A nanobody against a UPF0058 family protein from Halomarina

The target, a UPF0058 family protein from Halomarina, has the sequence: MRKRELVHVHALLARIRWYADDRGDLPADALDEYDALGVAPTAVYRSKQAHEEAVITLTESLASAVEDTEPTDERSPSHDDQAASAQGD

The starting binder is a nanobody of 113 residues: EVQLVESGGGVVQPGGSLRLSCVASRIIFNLYYMAWYRQTPGNQRDWLATIRRNGAAGYADSVKGRFTVSRDNAKNTVYLQMNSLRPEDTALYYCRDQDTDYWGQGTLVTVSS

Structure prediction before any mutation:
Amino acid sequence: MRKRELVHVHALLARIRWYADDRGDLPADALDEYDALGVAPTAVYRSKQAHEEAVITLTESLASAVEDTEPTDERSPSHDDQAASAQGD
Amino acid sequence: EVQLVESGGGVVQPGGSLRLSCVASRIIFNLYYMAWYRQTPGNQRDWLATIRRNGAAGYADSVKGRFTVSRDNAKNTVYLQMNSLRPEDTALYYCRDQDTDYWGQGTLVTVSS
Repeated sequence: MRKRELVHVHALLARIRWYADDRGDLPADALDEYDALGVAPTAVYRSKQAHEEAVITLTESLASAVEDTEPTDERSPSHDDQAASAQGD
Repeated sequence: EVQLVESGGGVVQPGGSLRLSCVASRIIFNLYYMAWYRQTPGNQRDWLATIRRNGAAGYADSVKGRFTVSRDNAKNTVYLQMNSLRPEDTALYYCRDQDTDYWGQGTLVTVSS
């Protein structure tokens, strides 16, 4: 994978991390290993290897968090028993 | 201009406590993940703790139970409460925005035995 593509994947995962956090899906320590690497998604001057390690670590952290939680897309409006009022998206 | 400014460093005896502060400039928006790092001469910066916008926090094993990170979003300020300090905690302490790679200039903590 080219470095440019890897940096884009890193930025995407960083945005997914925001999303997961906003939904309450991330345990407090879920990001500890990723944080320890110190490679920001915007740090394009860091090496390809640094971004690769960050991407792998963040992916594993997010995957572990998802395994421990329910999918949040099941919160559709039918959740509150309005059944046919379907458009609550 | 974006700036992070650390303060509160100093000299303390082993077993002592210090509270560090990090103030972000008003133009830093979206402080989702703010972190503390430290660096000794000749070494890389070591991650210590990250605090999320919602107040959840993660810690490195080396400081877990002794250090507490907190934040005041109204003041754009992050704190590091350091208790039970040891000589090996002597370092230059940095505040960082994890997503934008903005760093402060550091505040020195010396724990002298």

The site is a largely acidic surface. Target helices present R17, W18, D21 and D22, then L31, D32, D35 and A36, while loops supply L26 to A28 and the stretch from G38 to Y45. Numbering runs sequentially along each chain and follows no antibody scheme.

All structures and outcomes here are computed predictions about the interface, not measurements. Each trial alters the parent sequence, meaning the best design so far, and its changes are carried forward only where stated.

Trial 1 combines N30F in CDR1 with G58V in CDR2. Binder N30 grazes target W18, and G58 lies at the edge of target A28 and D32. Predicted affinity after the pair is greatly reduced, and no reliable binding pose emerges. Both changes add bulk, which may crowd the interface, but their effects cannot be separated.

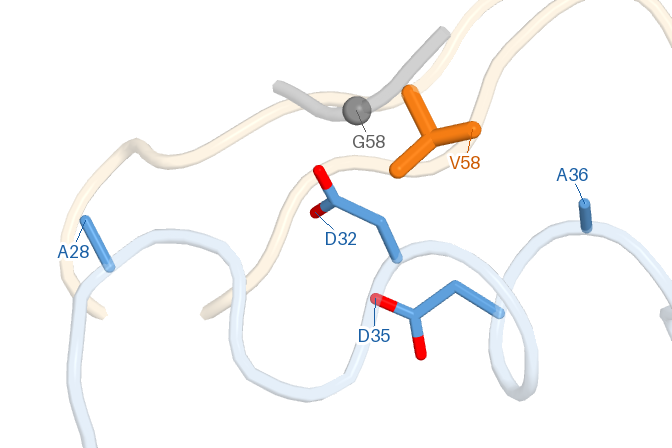
G58V beside target A28, D32, D35 and A36, with the old residue in gray, the new in orange and the target's in blue. In every panel, a dashed line is a polar contact in that particular model; the description keeps to bonds found in a majority of the models.

Trial 2 makes D101G in CDR3, where the aspartate rests against target A40. Carrying this change, the binder is predicted to bind less well than the parent sequence. Glycine only brushes target A40 and T42, suggesting that this loop needs a side chain to lean on.

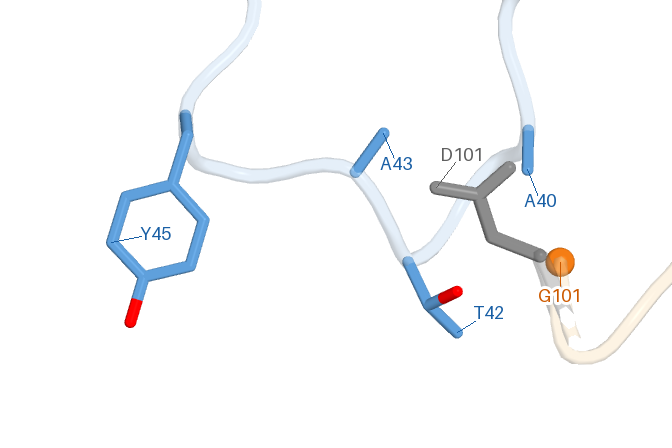
D101G with target A40, T42, A43 and Y45.

Trial 3 makes T100D, at a CDR3 position in faint contact with target T42. With it in place, the modelled target is engaged far better, and the variant becomes the parent sequence. The aspartate itself still hardly meets T42. Binder D99 gains packing against target P41 and loses it against W18, while binder Y33 and T50 give up hydrogen bonds to the target's R17 backbone and D35, respectively. CDR3 may settle more favorably, but the contacts do not explain so large a gain.

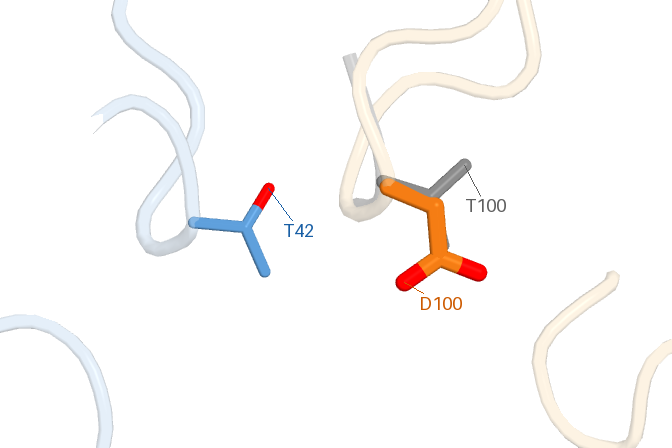
T100D with target T42.

Trial 4 joins Y33F, G58E and D101W. Binder Y33, in CDR1, lies against target R17, W18 and D21 and hydrogen-bonds to D21. G58 skims target A28 and D32, and D101 now bonds to target Y45 as well as touching A40. Under these changes, predicted affinity falls steeply, with no dependable pose. The lost hydroxyl, an acid near target D32 and the bulky tryptophan are all possible causes.

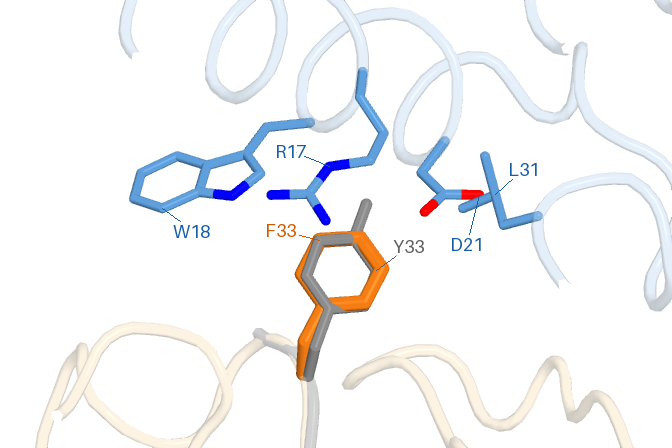
Y33F laid onto the parent's pose, with target R17, W18, D21 and L31.

Trial 5 makes R52L in CDR2. The arginine forms a salt bridge with target D21, lies against A28 and L31, and hydrogen-bonds to the backbone of L26, P27 and A28. Computed affinity after the change is sharply reduced, and the binder cannot be placed with confidence. Leucine has neither the charge nor the hydrogen-bond donors that probably let arginine hold helix and loop at once.

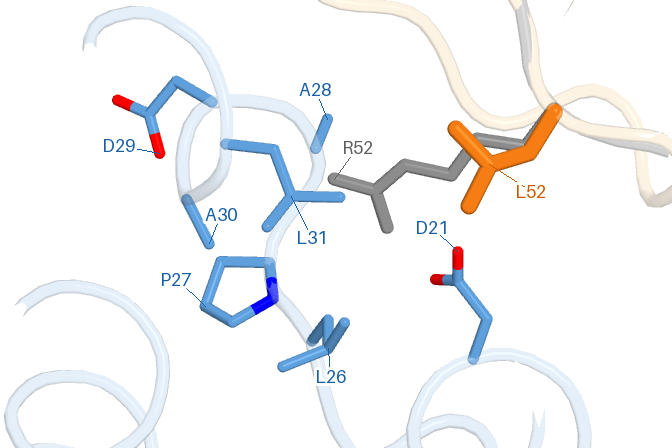
R52L laid onto the parent's pose, with target D21 and L26 to L31.

Trial 6 makes D99E in CDR3. The aspartate pairs with target R17, hydrogen-bonds to W18, contacts P41 and bonds through its own backbone to T42. Carrying glutamate, the binder is impaired in predicted binding. The salt bridge survives, but the bond to W18 goes, as do binder N30's contact with W18 and binder Y32's bond to target D22. The extra methylene apparently keeps the carboxylate from serving R17 and W18 together.

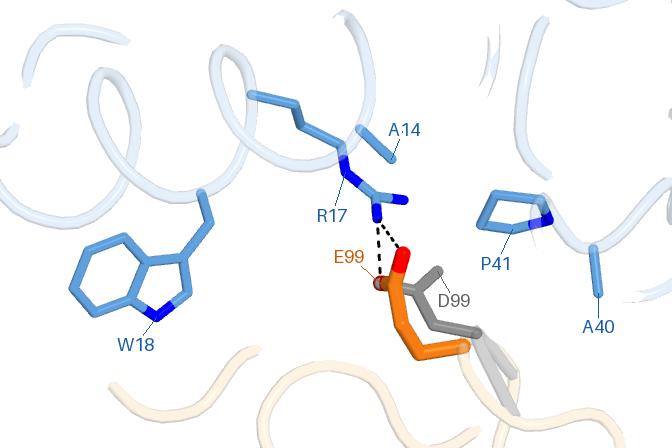
D99E with target A14, R17, W18, A40 and P41.

Trial 7 pairs R53H with Y59F in CDR2. R53, salt-bridged to target D22 in the starting design, only grazes it in the parent sequence, and Y59 lightly meets target D32. With both changes in place, the target is predicted to be engaged better, and both are kept. H53 hydrogen-bonds to D22, F59 remains marginal, and the backbone of binder D100 gains a bond to target T42. The compact histidine may suit the distance to D22, though either change could be responsible.

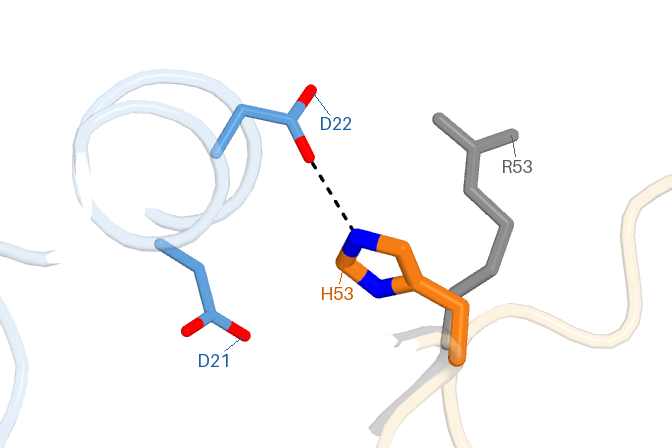
R53H with target D21 and D22.

Trial 8 makes R96D in CDR3, replacing an arginine that hydrogen-bonds to the backbone of target G38. Under this change, expected affinity drops a long way, and no credible pose is found. Aspartate cannot donate that bond, and the reversed charge is probably unwelcome near an acidic target.

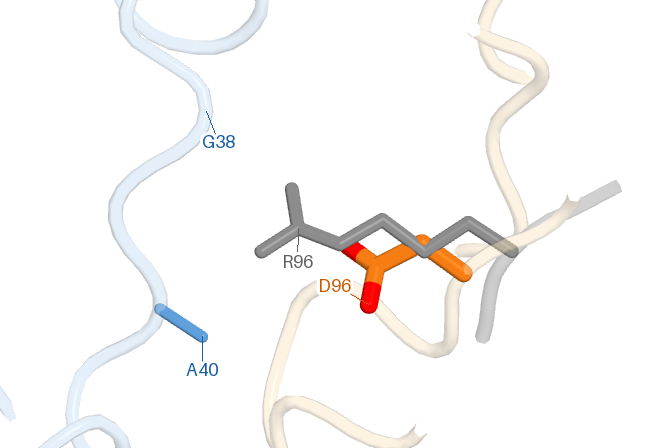
R96D with target G38 and A40.

Trial 9 makes D101F, exchanging the aspartate that touches target A40 and bonds to Y45. Predicted affinity afterwards is much reduced. The pose shifts, with F101 lying against target T42, A43 and Y45 and bonding through its backbone to T42. Binder Y33 and Y37 gain contacts, but D99 leaves target P41 and D100 loses its bond to T42. The ring seems to find room by displacing its neighbors. Taken with the glycine result, this suggests a need for a small polar side chain.

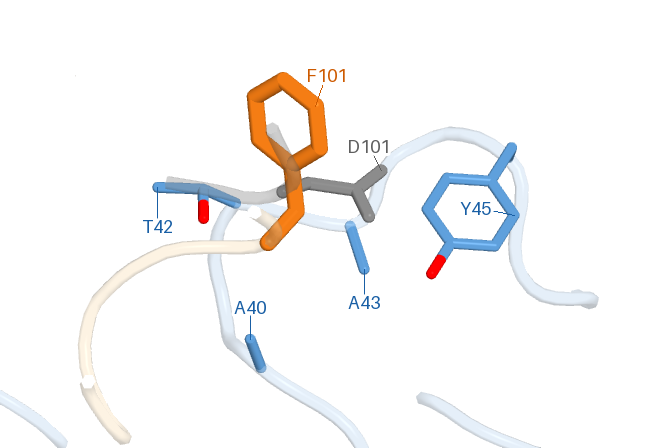
D101F with target A40, T42, A43 and Y45.

Trial 10 repeats D99E in the parent sequence that now includes H53 and F59, where D99 still engages target R17, W18, P41 and T42. Carrying the change, the binder is modelled as binding more weakly. The bond to W18 again disappears, this time along with binder D100's bond to T42, which supports the inference that length matters even when charge is conserved.

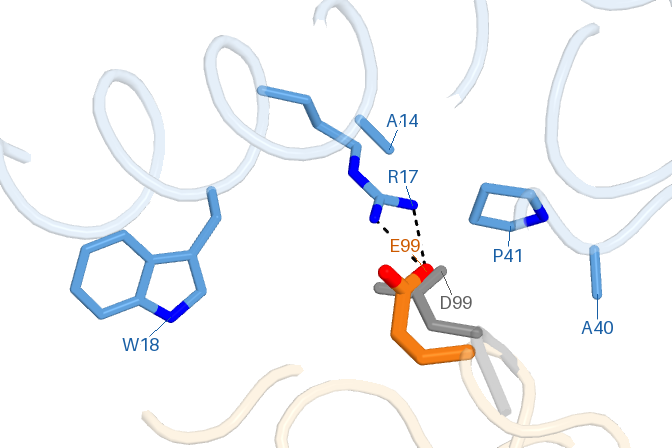
D99E among target A14, R17, W18, A40 and P41.

Trial 11 combines F29E in CDR1 with A57S and the reversion F59Y in CDR2. F29 has no lasting contact with the target, while A57 and F59 brush target A28 and D32, respectively. With these in place, predicted engagement is far worse. The new residues stay just as peripheral, yet binder Y33 trades its W18 packing and D21 bond for contacts with target D35, and binder R52 no longer rests on A28. The harm looks indirect and cannot be assigned to one change.

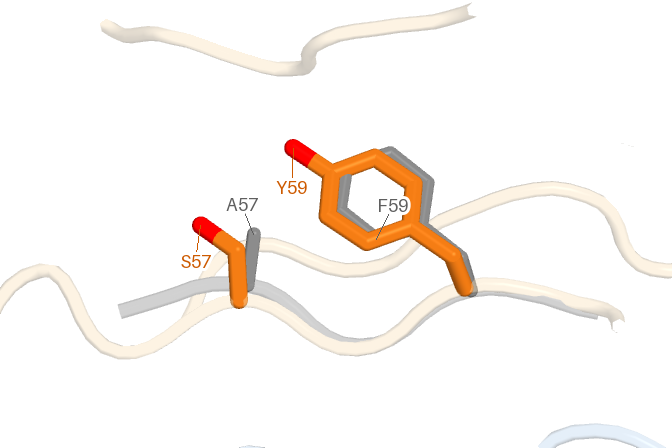
A57S and F59Y, with no target residue near enough to draw.

Trial 12 pairs L31I in CDR1 with F59Y. Binder L31 makes no persistent target contact, and F59 only skims target D32. Under the pair, computed affinity goes down. Neither replacement gains a contact, and binder D100 loses its backbone bond to target T42. The local contacts offer no explanation, although F59Y is common to this trial and the previous one.

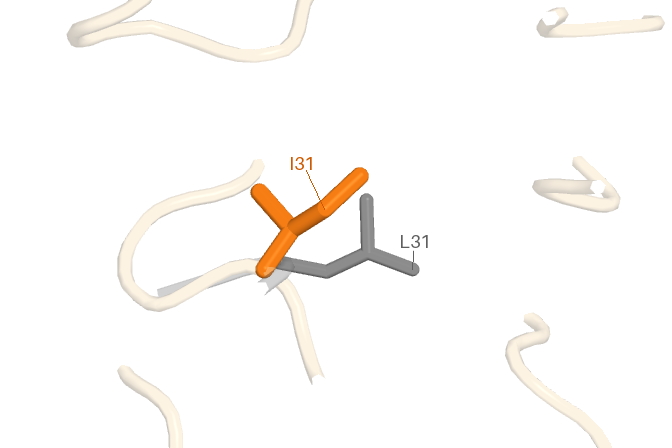
L31I, with no target residue near enough to draw.

Trial 13 makes G58S alone, at the glycine bordering target A28 and D32. Modelled affinity after the change is greatly reduced, even though serine hydrogen-bonds to D32. Binder Y33, Y37 and R96 also gain contacts, while D99 loses target P41. Added contacts need not mean a better fit. Since the variants with valine and glutamate here also fare badly, the position may require glycine's small size or backbone freedom.

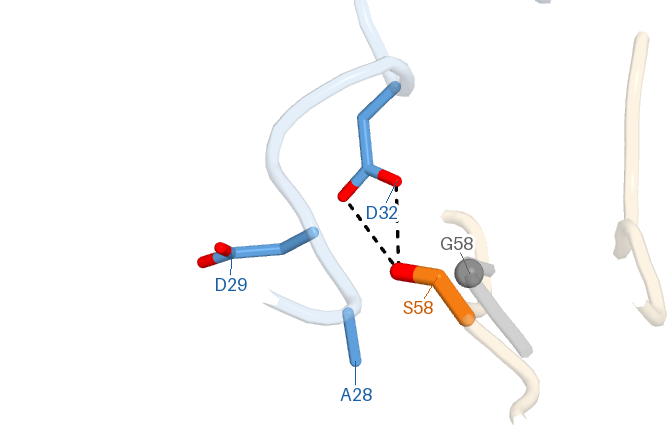
G58S with target A28, D29 and D32.

Trial 14 combines R52Q with Q98F. R52 holds target D21 and the L26 to A28 backbone, and Q98, in CDR3, hydrogen-bonds to target D35. Carrying both changes, the binder is severely impaired in predicted binding and has no trustworthy pose. Glutamine, like leucine, lacks arginine's charge and reach, and the phenylalanine side chain cannot hydrogen-bond to D35. Either loss might suffice.

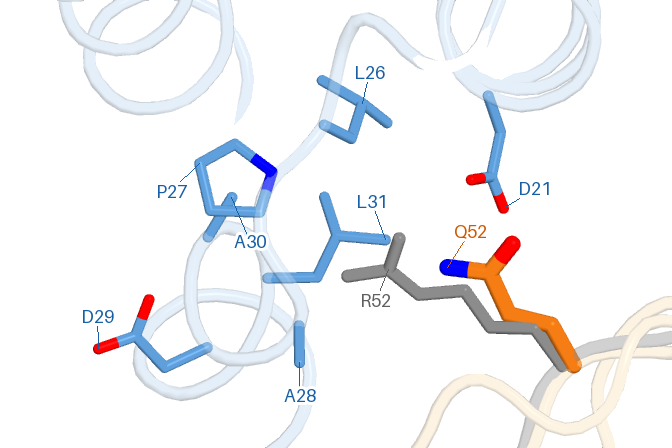
R52Q laid onto the parent's pose, with target D21 and L26 to L31.

Trial 15 joins D99E with D100N. D99 meets target R17, W18 and P41, and both aspartates bond through their backbones to target T42. With the pair in place, the target is expected to be engaged less well. E99 keeps R17 and T42 but loses W18 and P41, and N100 merely grazes T42. Glutamate alone is already unfavorable, so the asparagine's share is uncertain.

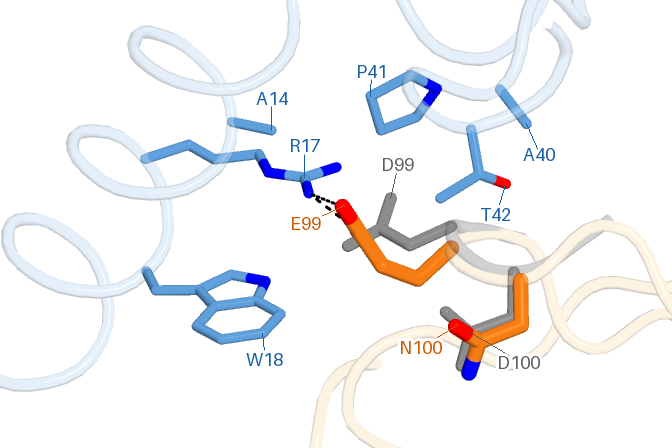
D99E and D100N with target A14, R17, W18, A40, P41 and T42.

Trial 16 makes Y32P in CDR1, where the tyrosine leans on target W18 and hydrogen-bonds to D22. Under this change, predicted affinity holds roughly steady, and the parent sequence is retained. Proline still lies against W18, although the D22 bond and binder D100's bond to target T42 are lost. Nonpolar contact with W18 may matter more here than the hydroxyl does.

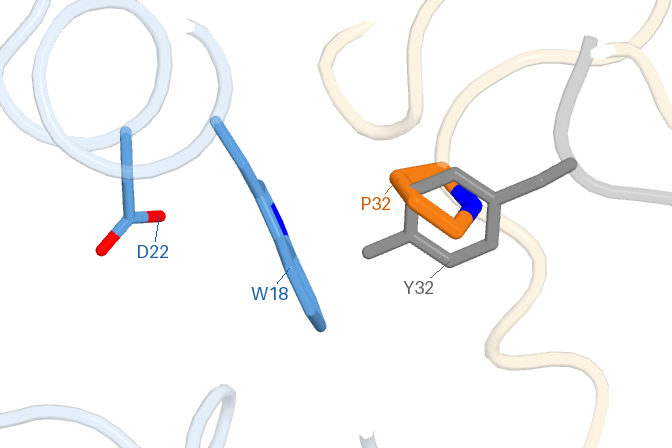
Y32P with target W18 and D22.

Trial 17 combines F29E and L31I in CDR1 with A56K in CDR2. None of the old residues touches the target consistently. Predicted affinity after these changes is improved, and all are kept. K56 hydrogen-bonds to the backbone of target L26 and lies against A28, while E29 and I31 make no stable contact. Binder Y33 gains packing with target L31, and T50 loses packing with target D35. Lysine's reach to the loop is a plausible cause, but no variant isolates it.

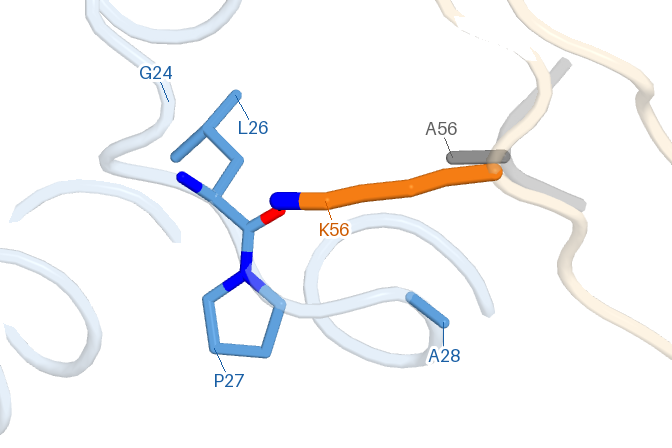
A56K with target G24, L26, P27 and A28.

The best design overall carries F29E, L31I, R53H, A56K, Y59F and T100D. It has a confidently modelled interface and is predicted to bind far better than the starting design. Its sequence is: EVQLVESGGGVVQPGGSLRLSCVASRIIENIYYMAWYRQTPGNQRDWLATIRHNGKAGFADSVKGRFTVSRDNAKNTVYLQMNSLRPEDTALYYCRDQDDDYWGQGTLVTVSS

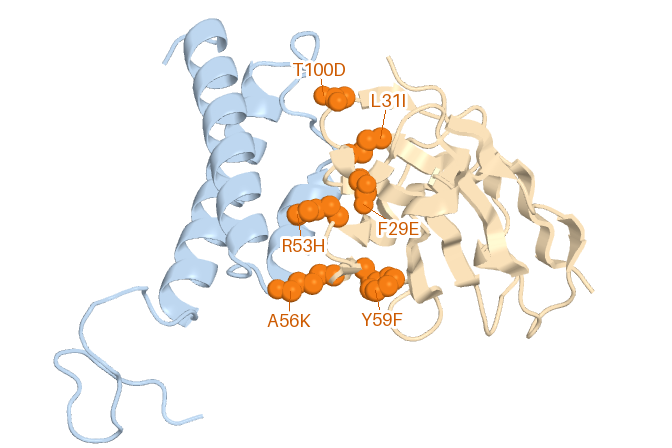
The whole final complex, with the target pale blue, the binder pale orange and the side chains that differ from the start as orange spheres.

The predictions favor a binder that offers hydrogen-bond donors and positive charge to the target's acids and exposed backbone. The clearest cases are binder R52, spanning target D21 and the L26 to A28 loop, and binder R96, at target G38. In CDR3 they also favor aspartates, with D99 meeting target R17 and W18, D100 beside T42, and D101 against A40 and Y45. Binder H53, K56 and F59 belong to favorable combinations but are untested alone. The modelled interface also rests on binder Y33 against target R17, W18 and L31, framework W47 against D32, D35 and A36, T50 and Q98 bonding to D35, N54 bonding to D21, and framework K64 pairing with D32. Binder position 32 accepts tyrosine or proline against target W18. The predictions argue against replacing either key arginine, lengthening D99, putting glycine or a large ring at 101, or giving G58 a side chain, even one that makes a new hydrogen bond.